Student: An exposed valine sits amid charged side chains on this target, an HhH-GPD domain-containing protein from Phycisphaerae. The target sequence is: MKNSKEHAQRLQKLYRALKRVHPKVEKVSYDDPIEALIHGIVSERLSEVATQRAMKGFRETFVDWNDLRVSRVEEIVEVLHEDTAASRATAFALTTALRAVFDEYHVLSLQTLKKVGKRPAKQALEHLDGMDAYVVGYCMLTSLQGHAIPLTGQMADYLKQHEVVDPVADESDIEGFLTRQIAAKNAYEFYELLRRESESPKVAKKKAPRKKAKTANVVKAKK

The starting minibinder is: MYEELYEELRELYERLRDPEDREQAKLWIDYAEALAAGEASEGSERFLRKAVRRAREAVRRER

Backbone model:
């Protein structure tokens, strides 16, 4: 699809459909952006179920977030209950980001970012080691009153598979499109609905058998 | 409080040779001291037991 108006129409249709299918979304907000940072790092690579289990495990295992900051990757992986590439990357990102926050601010808190305005706050987050666009966007969305719709890989793939966005669009272009089309007051709702849908085990009922067009070997270029 | 655990952690730190292992153990010592300066709690002991266990593992790994 070359026409952004068609993509915008598909997006709005998707949003309405998601609201009908899923339970009402309760908006999440964190008073200290450090909470959003931790949740964002975990939720980027782990499912919602695994994220909730991880956050509960952290509260039961660690005295406070400084305890998590000084923990070894292996200790964090043990709390995550899985030793996978995703859980190790999560643990490494956690120790990296929390160390960066402590080194920069000399406390494990990001409350000061609430006083500097949205653009400086975003830039400050982007400069911390261990940060990426998803985590920065999650912090902006949930604790710094910014307009962002952070995307996991599954969320981006879902939008491409349903032709809501161009299948070759990168995640930055997709987020830019979403934030232009979805008002800030609806951003968390859309994020949560899309995340739930992208992780759902539901199978689309529209895969009715068809006379197959001949399947060509398709060359995929990875970006 | 559990001074024996703290003293064992410091002894293990002195035995560590690898700079990264020493840096990690120093972080554990520094935070243990901060917890001791604050309100005493079961969390302080739990943290220390964990730190000593990890420091022992690091010393073994270096041998």
């Amino acid at each position: 699809m070359k026409n952004s108006k068609e993509h915008a129409q598909r997006l709005q249709k998707l949003y309405r459909a998601l609201k009908r299918v899923h339970p009402k979304v309760e908006k999440v907000s964190y008073d200290d952006p450090i909470e959003a940072l931790i949740h964002g790092i975990v939720s980027e690579r782990l499912s919602e179920v695994a994220t909730q289990r991880a956050m509960k495990g952290f509260r039961e295992t660690f005295v406070d977030w400084n305890d998590l900051r000084v923990s070894r990757v292996e200790e964090i992986v043990e709390v995550l209950h899985e030793d996978t590439a995703a859980s190790r990357a999560t643990a490494f990102a956690l120790t990296t980001a929390l160390r960066a926050v402590f080194d920069e601010y000399h406390v494990l808190s990001l409350q000061t970012l609430k006083k500097v305005g949205k653009r400086p706050a975003k830039q400050a987050l982007e400069h911390l080691d261990g940060m990426d666009a998803y985590v920065v966007g999650y912090c902006m969305l949930t604790s710094l009153q910014g307009h962002a719709i952070p995307l996991t890989g599954q969320m981006a793939d879902y939008l491409k598979q349903h032709e809501v966005v161009d299948p070759v669009a990168d995640e930055s272009d997709i987020e830019g499109f979403l934030t232009r089309q979805i008002a800030a007051k609806n951003a968390y709702e859309f994020y949560e609905l899309l995340r739930r849908e992208s992780e759902s085990p539901k199978v689309a009922k529209k895969k009715a058998p068809r006379k197959k067009a001949k399947t060509a070997n398709v060359v995929k270029a990875k970006k | 409080m559990y001074e024996e655990l703290y003293e064992e952690l410091r002894e293990l730190y002195e035995r560590l040779r690898d700079p990264e292992d020493r840096e990690q153990a120093k972080l554990w010592i520094d935070y243990a001291e901060a917890l001791a300066a604050g309100e005493a709690s079961e969390g302080s002991e739990r943290f220390l037991r964990k730190a000593v266990r990890r420091a022992r593992e690091a010393v073994r790994r270096e041998r």

How do they meet?

Tutor: Every structure and outcome here is computed, and nothing is measured. That valine is the target's Val70. The binder's Leu27 and Trp28, on helix 2, and Phe47, on helix 3, gather around it, while other binder residues reach the target's Asp64, Asp67, Arg72 and Glu75.

Student: The first candidate puts valine in place of the binder's Asp30, a helix 2 residue with no lasting target contact. What happens?

Tutor: It ranks about level with the start, so Asp30 stays. The variant has no reliable placement on the target to interpret.

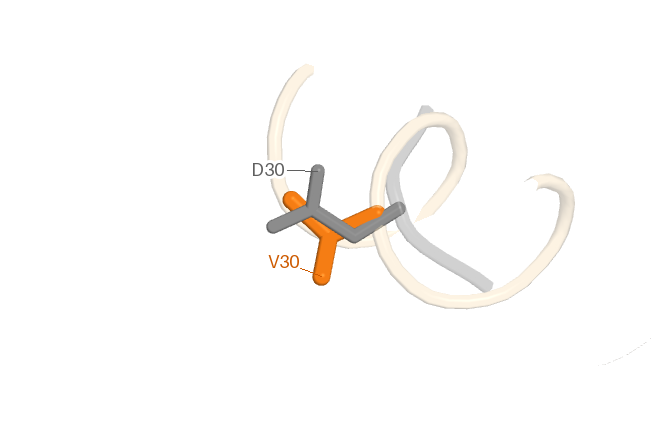
Valine in place of Asp30, with the old side chain gray and the new orange; target residues, blue in close-ups, are too distant to appear. Here and below, any dashes link polar atoms that lie close in one sampled model; some don't hold up in repeat predictions, and the text doesn't count them.

Student: And serine in place of Glu33, also on helix 2 and clear of the target?

Tutor: The ranking hardly moves, and the substitution is dropped. Serine doesn't engage the target either.

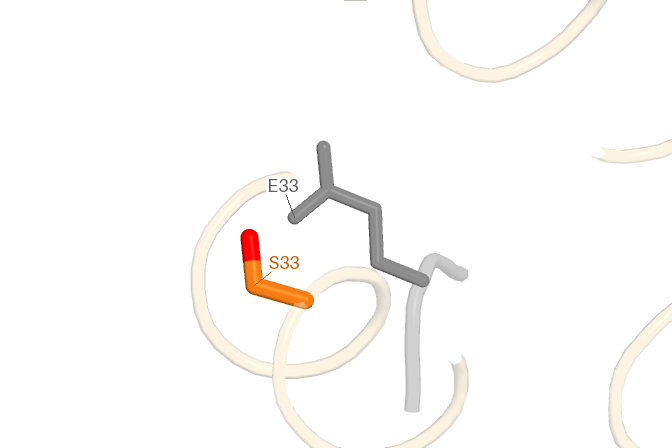
Serine in place of Glu33, with no target residue near enough to draw.

Student: Lys50, on helix 3, forms a salt bridge with the target's Asp67. What about isoleucine in its place?

Tutor: That is predicted to diminish binding, and no dependable pose emerges. Isoleucine cannot pair with a carboxylate, so the lost bridge is the likely cost.

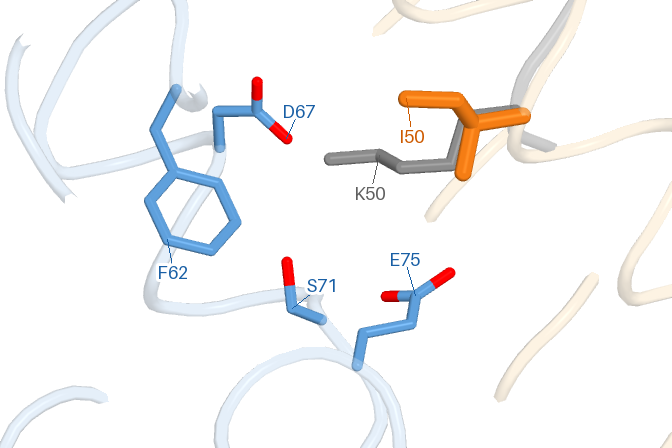
Isoleucine in place of Lys50, overlaid on the earlier pose beside the target's Phe62, Asp67, Ser71 and Glu75.

Student: Leu27 rests against the target's Val70. How does phenylalanine do in its place?

Tutor: It scores below the start. Its docking is uncertain, but the rigid ring may be too bulky for the space leucine fills.

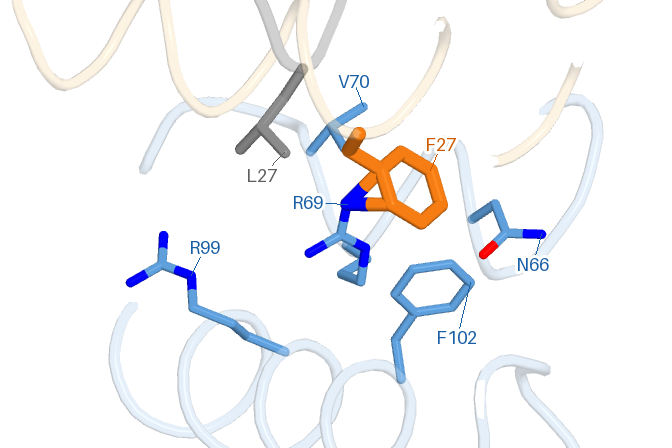
Phenylalanine in place of Leu27, near the target's Asn66, Arg69 and Val70.

Student: On helix 2, Gln24 hydrogen-bonds to the target's Val70 backbone and touches Arg72, while Tyr31 hydrogen-bonds to Asp64 and lies against it and Asn66. Suppose we have glutamate in place of Gln24 and phenylalanine in place of Tyr31?

Tutor: The pair ranks worse, with no convincing bound arrangement. Each substitution removes a hydrogen-bond donor, which may matter, though their effects can't be separated.

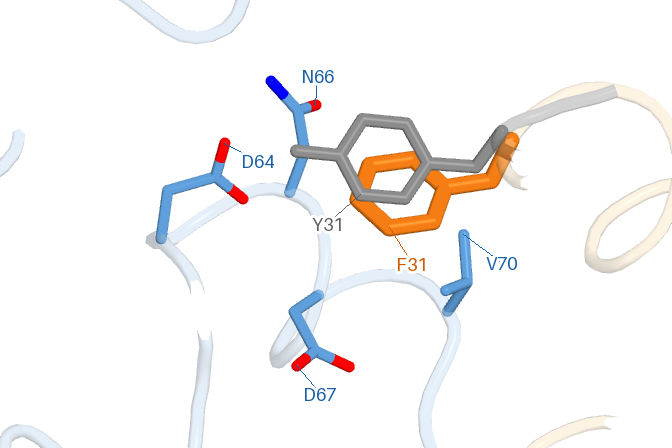
Phenylalanine in place of Tyr31, overlaid on the earlier pose by the target's Asp64, Asn66, Asp67 and Val70.

Student: What about asparagine in place of Glu39, a loop residue off the interface, with serine in place of Gly43, which grazes the target's Val63 from helix 3?

Tutor: This candidate ranks higher and becomes the best design so far. Asn39 stays off the target and Ser43 still only grazes Val63, so the contacts don't explain the gain.

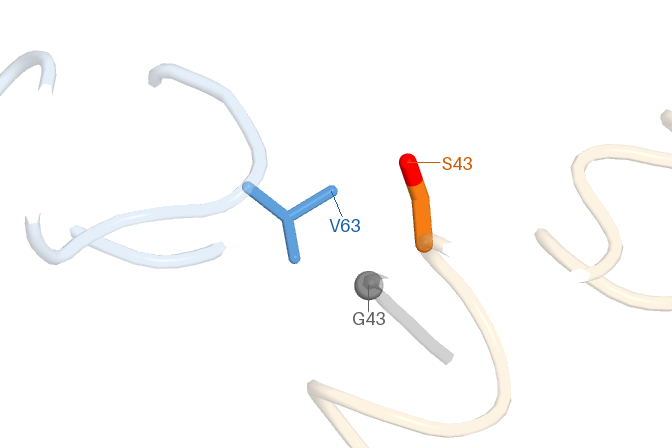
Serine in place of Gly43, beside the target's Val63.

Student: Building on that, take arginine in place of Tyr31, the partner of the target's Asp64 and Asn66, and serine in place of Arg61, on helix 3 near the target's likewise positive Arg72.

Tutor: Together they rank lower. Arg31 forms a salt bridge with Asp64 and touches Asn66, and Ser61 removes the close like charge. Both look helpful, so perhaps tyrosine's ring packing is worth more, but neither substitution is tested alone.

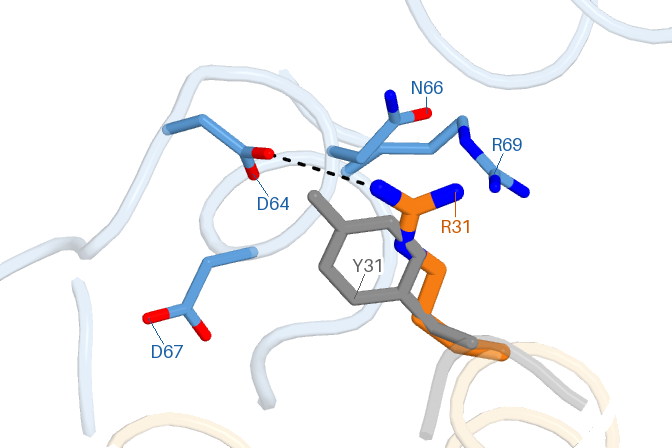
Arginine in place of Tyr31, with the target's Asp64, Asn66, Asp67 and Arg69.

Student: How does valine in place of Asp30, still off the interface, fare in this background?

Tutor: It roughly ties with the best design so far and isn't kept. Val30 makes no steady contact, although the binder's Phe47 now reaches the target's Val63.

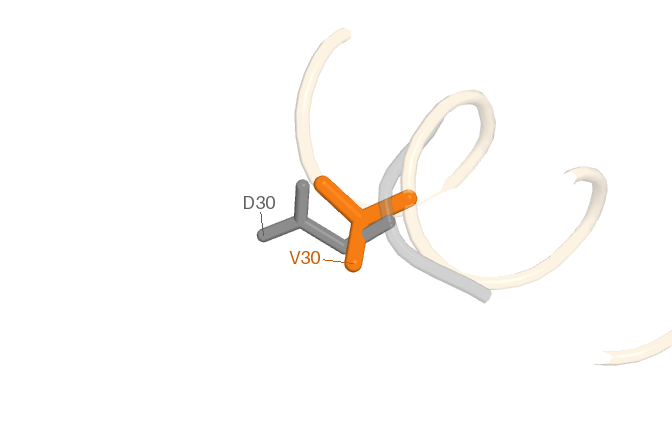
Valine in place of Asp30, with no target residue within drawing range.

Student: Trp28 hydrogen-bonds to the target's Val70 backbone and leans on Val70 and Arg72. What does tyrosine in its place do?

Tutor: It is predicted to diminish binding, and the pose becomes unreliable. Tyrosine probably cannot match the indole's broad face and the position of its NH donor.

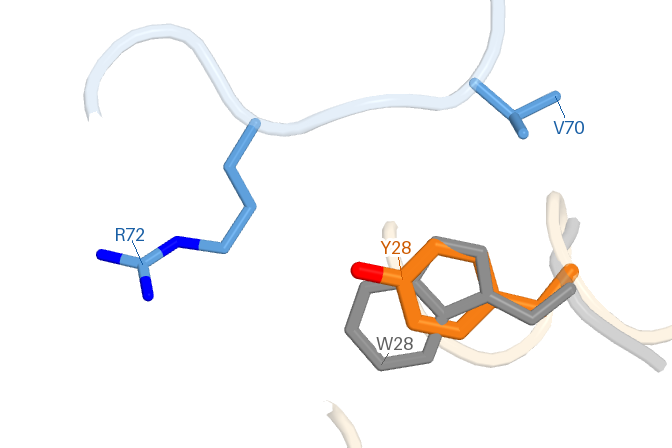
Tyrosine in place of Trp28, by the target's Val70 and Arg72.

Student: Next is asparagine in place of Ser43, which brushes the target's Val63, plus histidine in place of Arg54, a helix 3 residue lying against the target's Glu75 in a salt bridge.

Tutor: That scores above the best design so far, and both are carried forward. Asn43 settles against Val63, while His54 touches Glu75 and hydrogen-bonds to it. Fuller packing or a less flexible partner for Glu75 could be responsible.

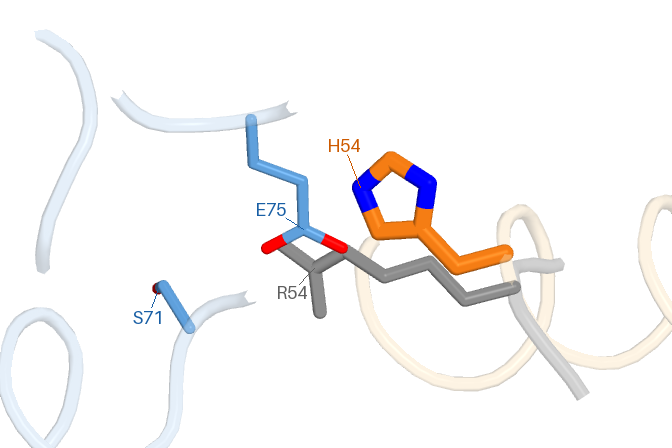
Histidine in place of Arg54, near the target's Ser71 and Glu75.

Student: And tyrosine in place of Gln24, which bonds to the target's Val70 backbone and touches Arg72?

Tutor: It is predicted to boost binding and is kept. The hydrogen bond goes, but the ring spreads over the target's Val70, Ser71 and Arg72, and the binder's Glu20 and Asp21 gain salt bridges to Arg72. Those gains seem to outweigh the loss.

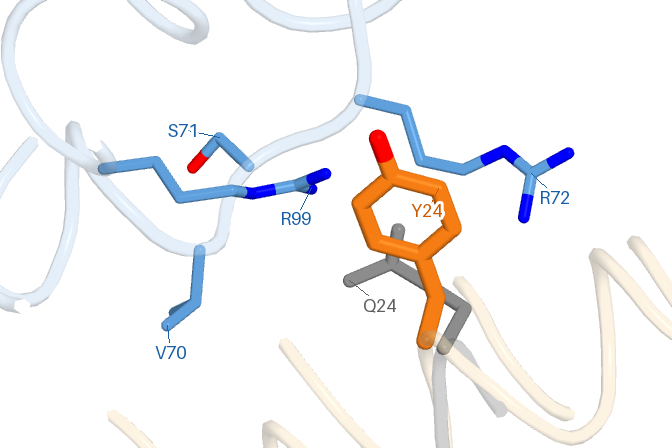
Tyrosine in place of Gln24, with the target's Val70, Ser71, Arg72 and Arg99.

Student: What of tyrosine in place of Leu27, against the target's Val70, with serine in place of Lys50, bridged to its Asp67?

Tutor: This ranks far worse and can't be placed with confidence. Crowding at 27 and a lost charge pair at 50 would fit the earlier single substitutions, though each one's share is unknown.

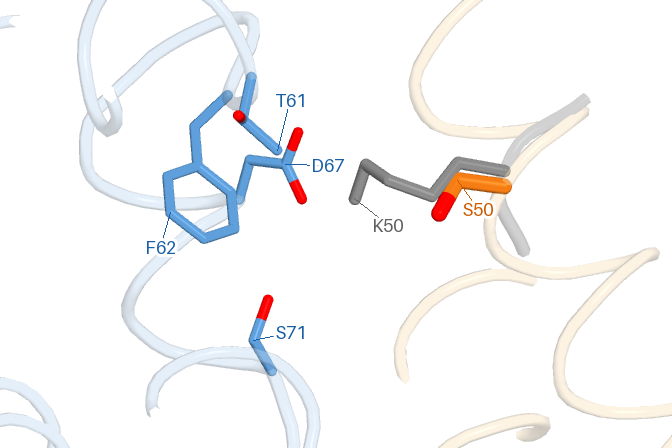
Serine in place of Lys50, overlaid on the earlier pose near the target's Thr61, Phe62, Asp67 and Ser71.

Student: And arginine in place of Ala37, on helix 2 with no regular target partner?

Tutor: The ranking is essentially unchanged, so alanine stays. Despite its length, arginine finds no partner either.

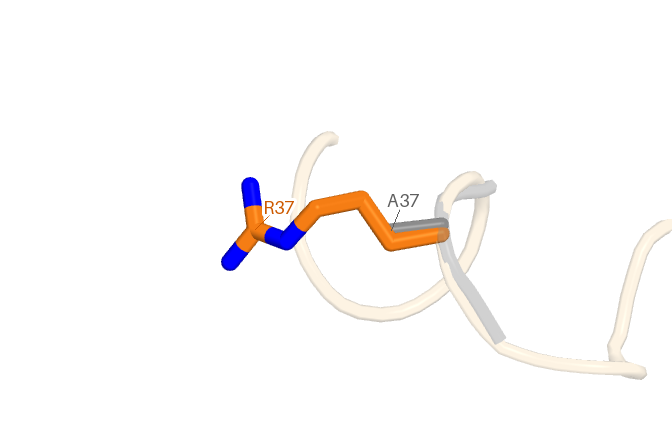
Arginine in place of Ala37, with no target residue close enough to show.

Student: Phe47 now covers the target's Val63, Asp67 and Val70, and His54 bonds to its Glu75. How about isoleucine in place of Phe47 and asparagine in place of His54?

Tutor: That candidate scores far below the best design so far, without a trustworthy pose. The smaller side chains may fall short of their partners, but I can't assign the loss to either.

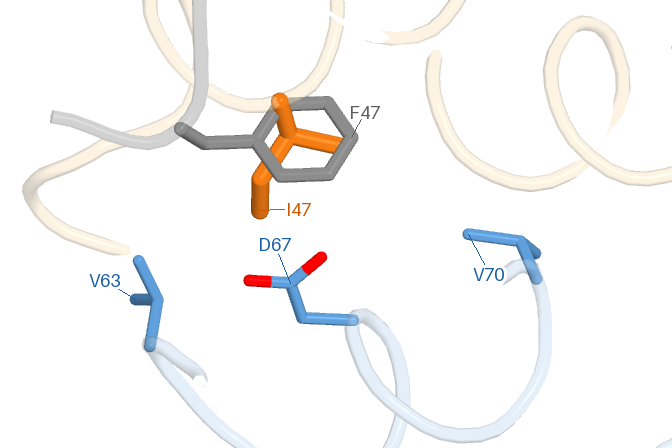
Isoleucine in place of Phe47, by the target's Val63, Asp67 and Val70.

Student: Consider glutamine in place of Tyr24, which spans the target's Val70 to Arg72, and leucine in place of Arg46, a helix 3 residue that bonds to the target's Glu60 backbone and rests on Val63.

Tutor: It ranks lower. Gln24 regains its bond to Val70, but Leu46 only skims Val63. The binder's Glu20 and Asp21 lose their bridges to Arg72, and its Phe47 leaves Val63. New hydrogen bonds, from Lys50 to the target's Thr61 backbone and from His54 to Arg72, apparently don't compensate.

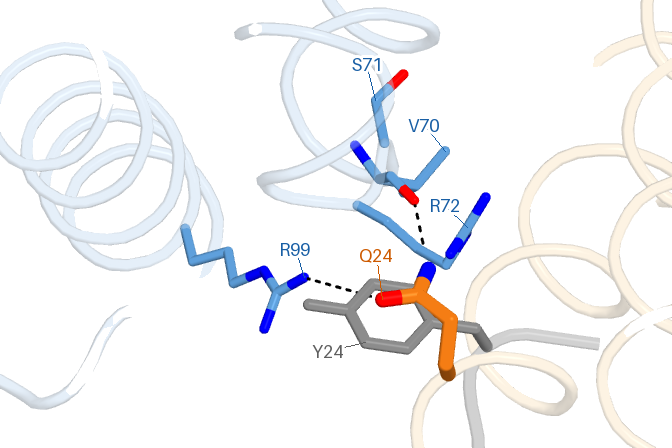
Glutamine in place of Tyr24, with the target's Val70, Ser71, Arg72 and Arg99.

Student: Asp30 remains out of contact. What does valine in its place do in the best design so far?

Tutor: Here it ranks better and is kept. Val30 still has no steady target contact, so the interface doesn't explain why a previously neutral substitution now helps.

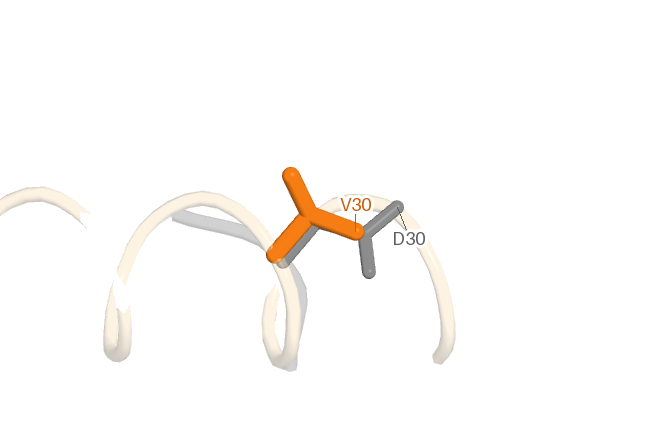
Valine in place of Asp30, with no target residue nearby to draw.

Student: Which design is best overall?

Tutor: That one, which ranks far better than the start and has a confidently predicted interface. It carries Tyr24, Val30, Asn39, Asn43 and His54: MYEELYEELRELYERLRDPEDREYAKLWIVYAEALAAGNASENSERFLRKAVRHAREAVRRER

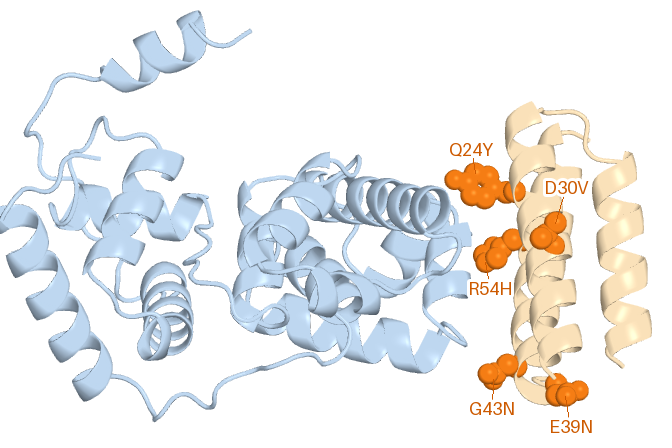
The final complex, with the target pale blue, the binder pale orange and side chains that differ from the start as orange spheres.

Student: So what does this target want from a binder?

Tutor: The predictions favor a fitted hydrophobic cluster around the target's Val70: leucine at binder position 27, tryptophan at 28 with its bond to the target backbone, phenylalanine at 47, and tyrosine at 24 extending onto Arg72.

Around that cluster they favor complementary polar groups. The binder's Lys50 pairs with Asp67, its Glu20 and Asp21 with Arg72, and its Tyr31 with Asp64. Its Asn43 and Arg46 cover Val63, and its His54 meets Glu75. The preferences at 31, 43, 46, 47 and 54 are less certain because they come from paired substitutions, and 20 and 21 are never varied.

The predictions argue against aromatic rings at 27, tyrosine at 28 and an uncharged residue at 50. They also caution against trading packing for a new salt bridge or hydrogen bond, since such a bond can appear in a design that ranks lower.